The target was a histidine triad nucleotide-binding protein from Alphaproteobacteria: MTYDHDNIFAKILRREIPSKIVYENEYILSFHDIAPIAPLHILAIPKTPYTDFSDFHQNADQNIIIQFYKGVEQTILALNLPNGYRLVSNKGESGGQEVPHYHVHILSGAQFSTKEMFKKAH

The starting binder was a 68-residue minibinder: QSPENVSGYSDERLARVLRIYLAYYRRRMRRLGVDDDESARRFLVQVLRQFGGEAFARRLIAEVLAAE

The site combined a hydrophobic patch (target Ile8, Phe9, Ile17, Pro18 and Ile34), an acidic region (target Asp33 and Glu98) and a strand at target Lys20 and Ile21. The binder's first helix ran across the patch toward the acids, its second helix lay against target Ile34, and its N-terminal loop reached the strand.

All structures and outcomes here are model predictions, and experiments might show something different. Each variant was compared with the baseline, the best design up to that point. Substituted residues are always the binder's.

## Variant 1

Changing Ile20 to Val and Leu32 to Lys was predicted to be very damaging. In the first helix, the smaller Val20 still met target Ile8, Lys11 and Ile17, while Lys32 lost leucine's faint contact with target Ile37. Binder Tyr24 lost its hold on target Phe9 and Asp33, despite new contacts between the second helix and target Ile34. The first helix may have settled differently, though either substitution could have been responsible.

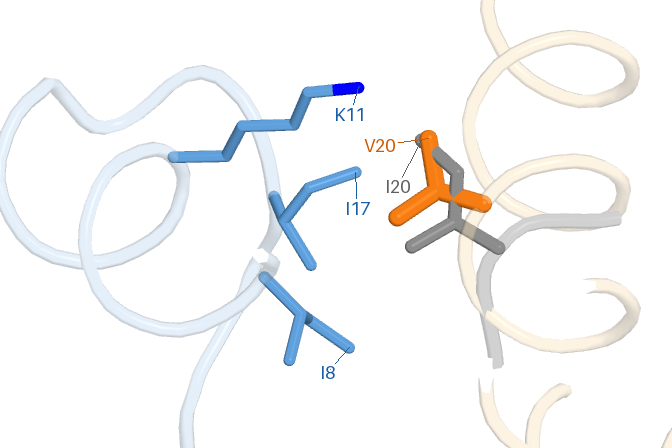
Ile20 to Val beside target Ile8, Lys11 and Ile17, with the old side chain gray, the new one orange and target residues blue. Throughout, dashed lines are the polar contacts of just the one model drawn; only those that persist from model to model count as bonds in the text.

## Variant 2

Gln46 to Phe and Gln50 to Glu, both in the second helix, were predicted to be harmless. Phe46 packed against target Ile34, where glutamine had made no lasting contact, and Glu50 formed a backbone hydrogen bond with target Lys20, which Gln50 had only grazed. These plausible additions brought no clear gain, so the baseline stayed.

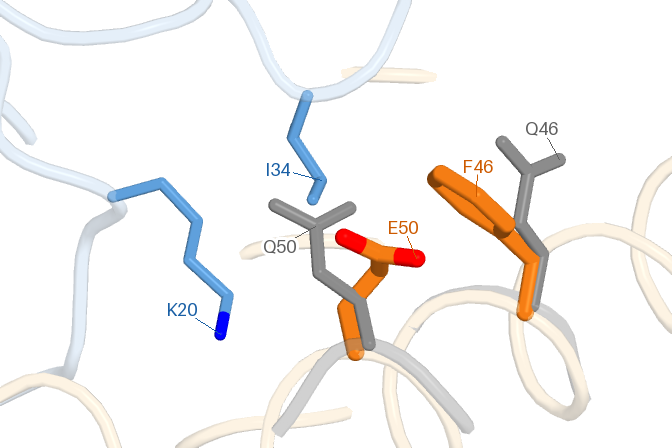
Gln46 to Phe and Gln50 to Glu, with target Lys20 and Ile34.

## Variant 3

With Tyr24 to Ile, Arg27 to Phe and Arg28 to Thr, the modelled interface deteriorated severely, leaving no reliable pose. In the baseline, Tyr24 lay against target Ile8, Phe9, Ile34 and Val99 and hydrogen-bonded to target Asp33. Arg27 rested on target Glu98, and Arg28 formed salt bridges with both acids. The replacements removed a ring and the positive charges, probably leaving this part of the first helix poorly matched to the acidic region.

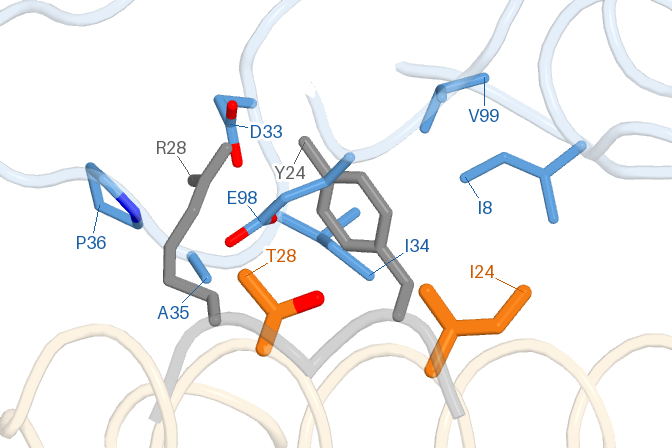
Tyr24 to Ile and Arg28 to Thr, with target residues including Ile8, Asp33, Ile34 and Glu98.

## Variant 4

Predicted binding was far weaker after Ile20 to Val and Arg27 to Tyr. The binder could not be placed with confidence, so there were no new contacts to inspect. Valine offered less surface to target Ile8, Lys11 and Ile17, and tyrosine removed a positive charge beside target Glu98. Val20 had now appeared in two poor variants, which was suggestive, although it was never tested alone.

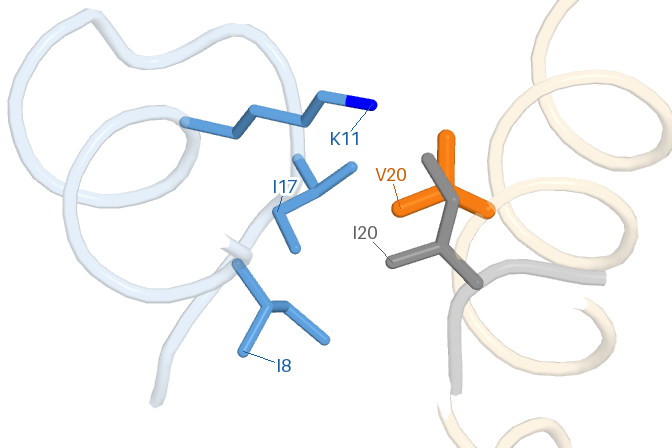
Ile20 to Val, with target Ile8, Lys11 and Ile17.

## Variant 5

Glu4 to Asp, Arg13 to Leu and Phe51 to Leu sent computed binding sharply down. The shorter Asp4 no longer reached target Lys20 or the backbone of target Ile21. Leu13, lacking a side-chain donor, lost the hydrogen bond to the backbone of target Arg15. Leu51 kept target Pro18 but lost target Ser19 and Ile34, which the larger ring had also covered. Each loss may have contributed.

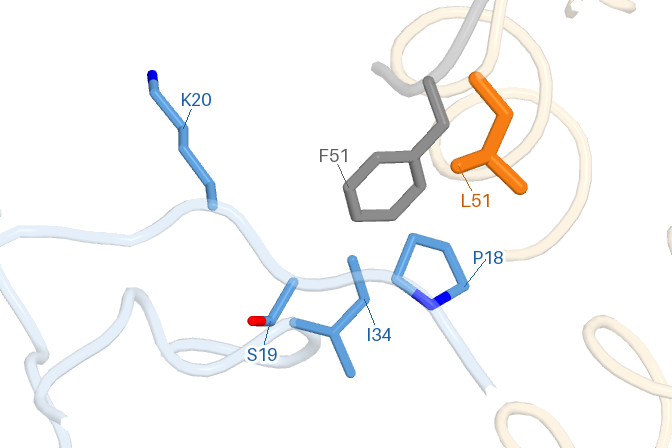
Phe51 to Leu, with target Pro18, Ser19, Lys20 and Ile34.

## Variant 6

The combination of Tyr9 to Leu, Arg41 to Glu and Leu48 to Gln was predicted to be very harmful. Loop position 9 only brushed target Pro18 before and after, and the second-helix positions had no stable target contact. Nevertheless, the pose shifted, and binder Glu4 and Val6 lost their contacts. An indirect effect on the binder's own fold was one possible explanation.

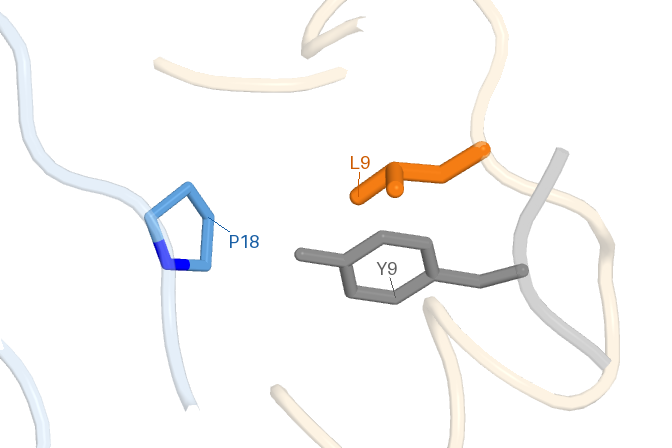
Tyr9 to Leu, with target Pro18.

## Variant 7

Ser2 to Ile, Pro3 to Val and Phe56 to His were together predicted to be advantageous, and this variant became the baseline. Unlike serine, Ile2 made a backbone-to-backbone hydrogen bond with target Ile21, and Val3 packed on target Lys20, where proline had only skimmed nearby residues. Binder Glu4 traded its old contacts for target Pro18 and the backbone of target Ser19, while binder Gln1 hydrogen-bonded to target His32.

Isoleucine and valine favor extended backbones, so the N-terminus probably paired more readily with the target strand. Position 56 made no steady contact either way, and its contribution was unknown.

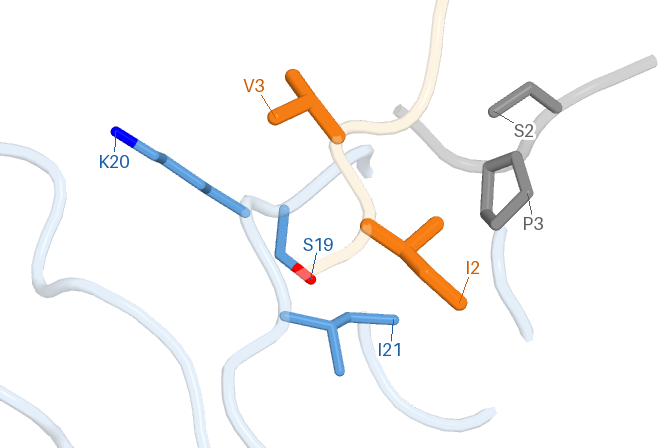
Ser2 to Ile and Pro3 to Val beside target Ser19, Lys20 and Ile21, with the old binder laid onto the new pose.

## Variant 8

After Ile20 to Arg, Leu32 to Ala and Val47 to Glu, computed binding fell steeply and no dependable pose emerged. Ile20 had fitted against target Ile8, Lys11 and Ile17, Val47 had met target Ile34, and Leu32 had been peripheral. Placing charges against hydrophobic surfaces likely carried a cost, because charged groups must shed water to pack there.

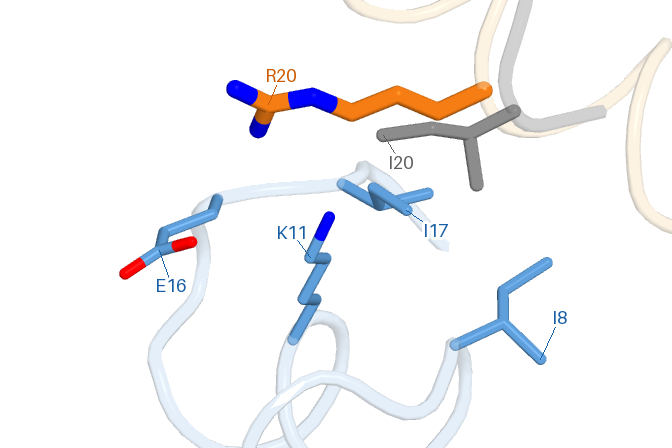
Ile20 to Arg, with target Ile8, Lys11, Glu16 and Ile17.

## Variant 9

Ile20 to Leu with Leu32 to Met was predicted to be tolerated, and the baseline was retained. Leu20 kept target Lys11 and Ile17 but lost target Ile8, while Met32 grazed target Ile37 as leucine had. Compared with the valine and arginine variants, this suggested that hydrophobic bulk at position 20 mattered more than exact shape.

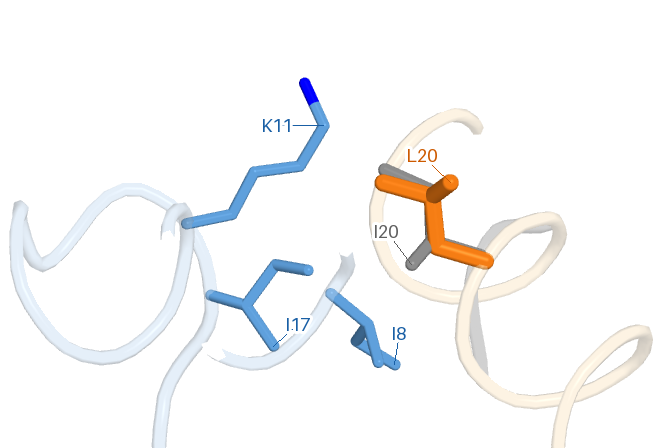
Ile20 to Leu, with target Ile8, Lys11 and Ile17.

## Variant 10

Substituting Tyr9 to Arg, Arg28 to Gln and Leu32 to Phe weakened predicted binding greatly, with no trustworthy placement of the binder. Tyr9 and Leu32 had made only glancing contacts, whereas Arg28 had bridged target Asp33 and Glu98 and hydrogen-bonded to the backbone of target Ala35. Neutral glutamine cannot form salt bridges, which made it the likeliest cause, though not an isolated one.

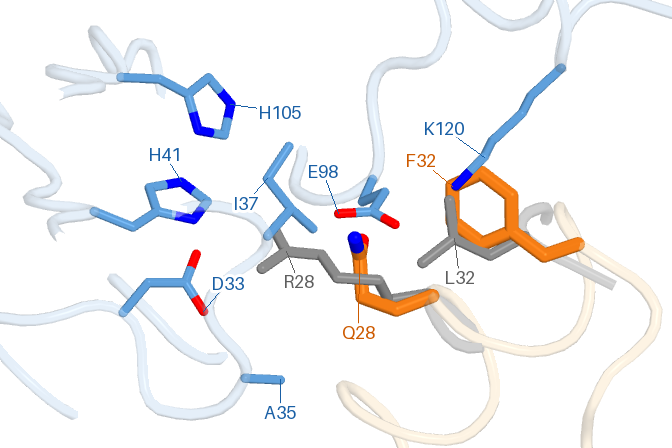
Arg28 to Gln and Leu32 to Phe near target Asp33, Ala35, Ile37 and Glu98, with the variant laid onto the earlier design's pose.

## Variant 11

Tyr9 to Trp and Val34 to Leu, both in loops, left computed binding essentially unchanged. The larger Trp9 packed on target Pro18, which tyrosine had barely reached, and position 34 remained without a steady target contact. An aromatic ring seemed acceptable at position 9, but neither substitution was carried forward.

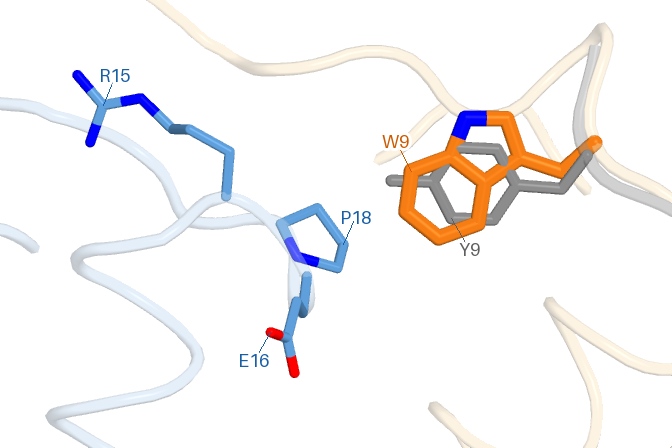
Tyr9 to Trp, with target Arg15, Glu16 and Pro18.

## Variant 12

The modelled interface deteriorated greatly with Tyr24 to His, Arg31 to Ser and Val47 to Asn. Of tyrosine's partners, the smaller His24 retained only target Ile34. Ser31 lost arginine's contacts with target Glu93, Gly96 and Glu98. Asn47 still packed on target Ile34 and added a hydrogen bond to its backbone, but the binder's N-terminus lost bonds to target His32 and Ser19. The shorter first-helix side chains probably gave up more than Asn47 supplied.

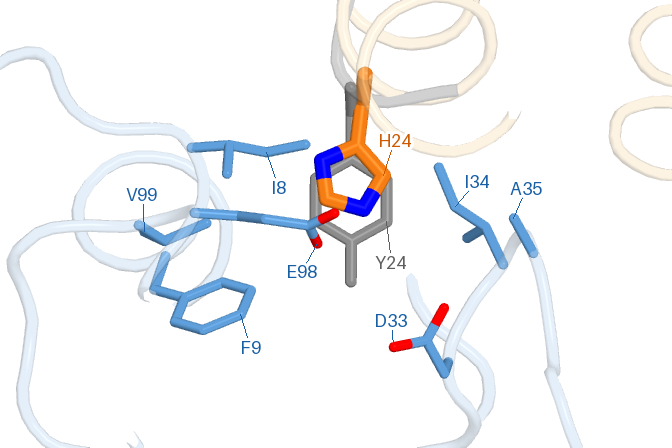
Tyr24 to His, with target residues including Ile8, Phe9, Asp33, Ile34 and Val99.

## Variant 13

Leu14 to Lys and Asp36 to Ser were predicted to be helpful, and both entered the baseline. Neither position, one in the first helix and one in a loop, had a steady target contact before or after, so contacts did not explain the gain. The pair made the binder more positive, which might have suited the target's acidic region.

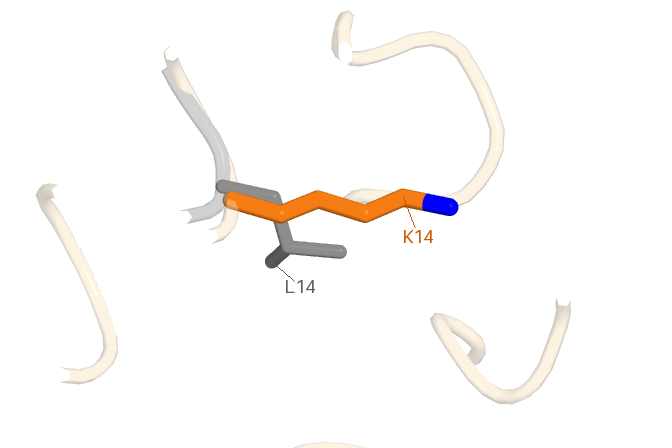
Leu14 to Lys, with no target residue close enough to be drawn.

## Variant 14

Predicted binding was weaker with Ile2 to Leu, Glu4 to Asp and Val47 to Met. Leu2 packed on target Ile21 but lost the backbone pairing. Asp4 lost glutamate's salt bridge with target Arg15, packing on target Pro18 and hydrogen bonds with target Ser19. Met47 preserved contact with target Ile34, so the loosened N-terminus seemed the likelier cause. As in variant 5, aspartate kept the charge but apparently lacked the reach.

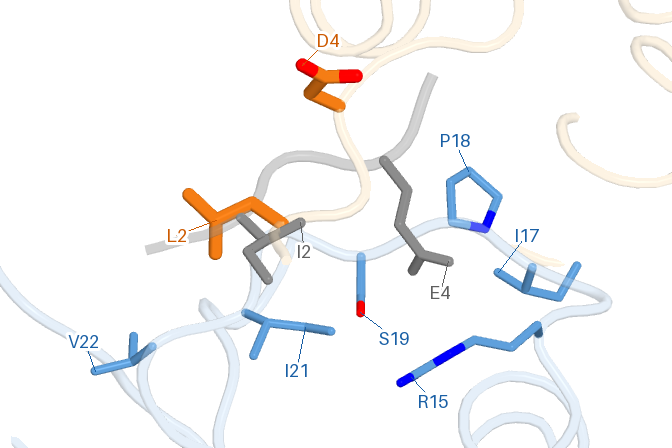
Ile2 to Leu and Glu4 to Asp, with target residues including Arg15, Pro18, Ser19 and Ile21.

## Variant 15

Computed binding went down after Ile2 to Ser, Val3 to Arg and Lys14 to Leu. Ser2 lost the backbone bond to target Ile21, Arg3 lost valine's packing on target Lys20, and binder Glu4 lost hydrogen bonds to target Ser19. This fitted a preference for strand-forming residues, and arginine may also have been repelled by that lysine. Position 14 still made no steady contact, but its reversal could have contributed.

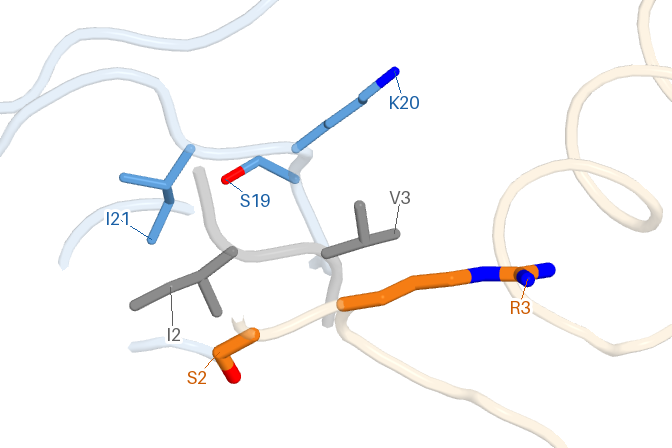
Ile2 to Ser and Val3 to Arg, with target Ser19, Lys20 and Ile21.

## Variant 16

Tyr9 to Arg, Tyr21 to Glu and Phe43 to Glu were predicted to be severely damaging, and no credible pose remained. Tyr21 had covered target Ile8, Ile17 and Ile34 and hydrogen-bonded to the backbone of target Pro18. Phe43 had also packed on target Ile34, while Tyr9 was marginal. Replacing those central rings with acids probably left the hydrophobic patch without a suitable partner.

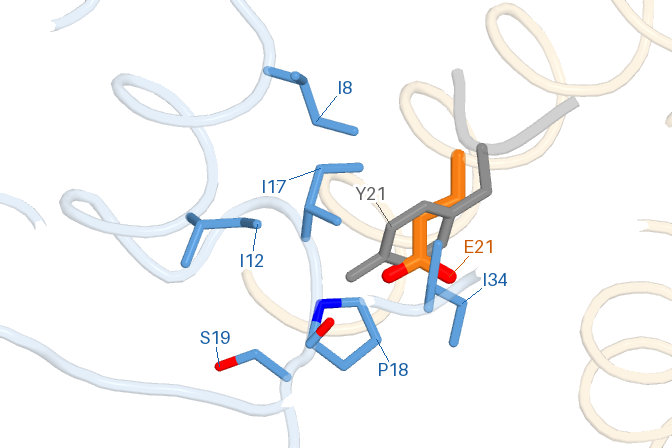
Tyr21 to Glu near target Ile8, Ile17, Pro18 and Ile34, with the variant laid onto the earlier design's pose.

## Variant 17

With Arg31 to Trp, Phe43 to Gln and Phe51 to Tyr, predicted binding was much weaker. Trp31 kept target Gly96 but lost target Glu98. Gln43 lost target Ile34, and Tyr51 lost target Pro18, Ser19 and Ile34. The first helix gained contacts with target Ala35 and Ile37, but the more polar second helix had apparently loosened its grip on the patch.

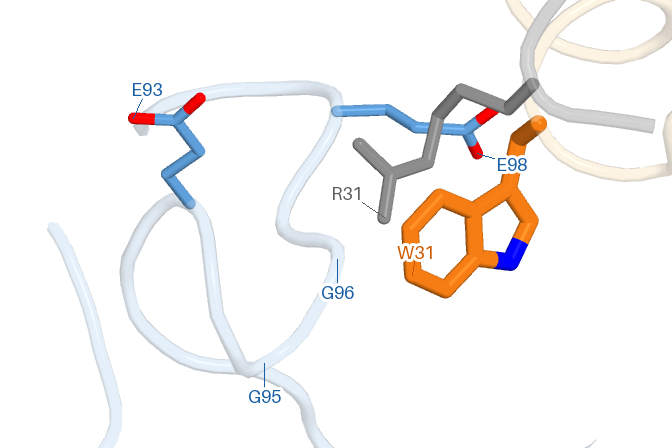
Arg31 to Trp, with target Glu93, Gly95, Gly96 and Glu98.

## What this target wants from a binder

The best design was variant 13: QIVENVSGYSDERKARVLRIYLAYYRRRMRRLGVDSDESARRFLVQVLRQFGGEAHARRLIAEVLAAE

It carried Ser2 to Ile, Pro3 to Val, Leu14 to Lys, Asp36 to Ser and Phe56 to His. Its modelled interface was confident, and predicted binding was stronger than at the start.

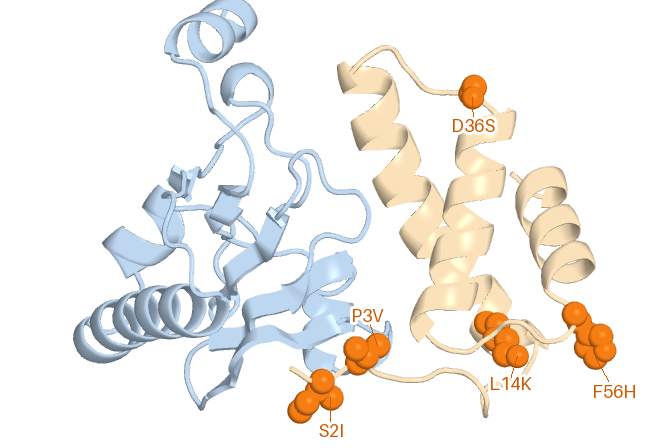
The final complex, with the target pale blue, the binder pale orange and side chains that differ from the start as orange spheres.

Because substitutions came in groups, the preferences at individual positions remain inferences. Over the hydrophobic patch, the predictions favored isoleucine or leucine at binder position 20, tyrosines at 21 and 24, phenylalanines at 43 and 51, and valine at 47. Toward target Asp33 and Glu98, they favored long, positive side chains, with binder Arg28 forming the salt bridges and Arg27 and Arg31 alongside. At the target strand, they favored β-branched residues at binder positions 2 and 3, followed by glutamate at 4.

The predictions argued against shrinking the central side chains, putting charged or more polar groups on the patch, removing the arginines facing the acids, or disrupting the N-terminal backbone pairing.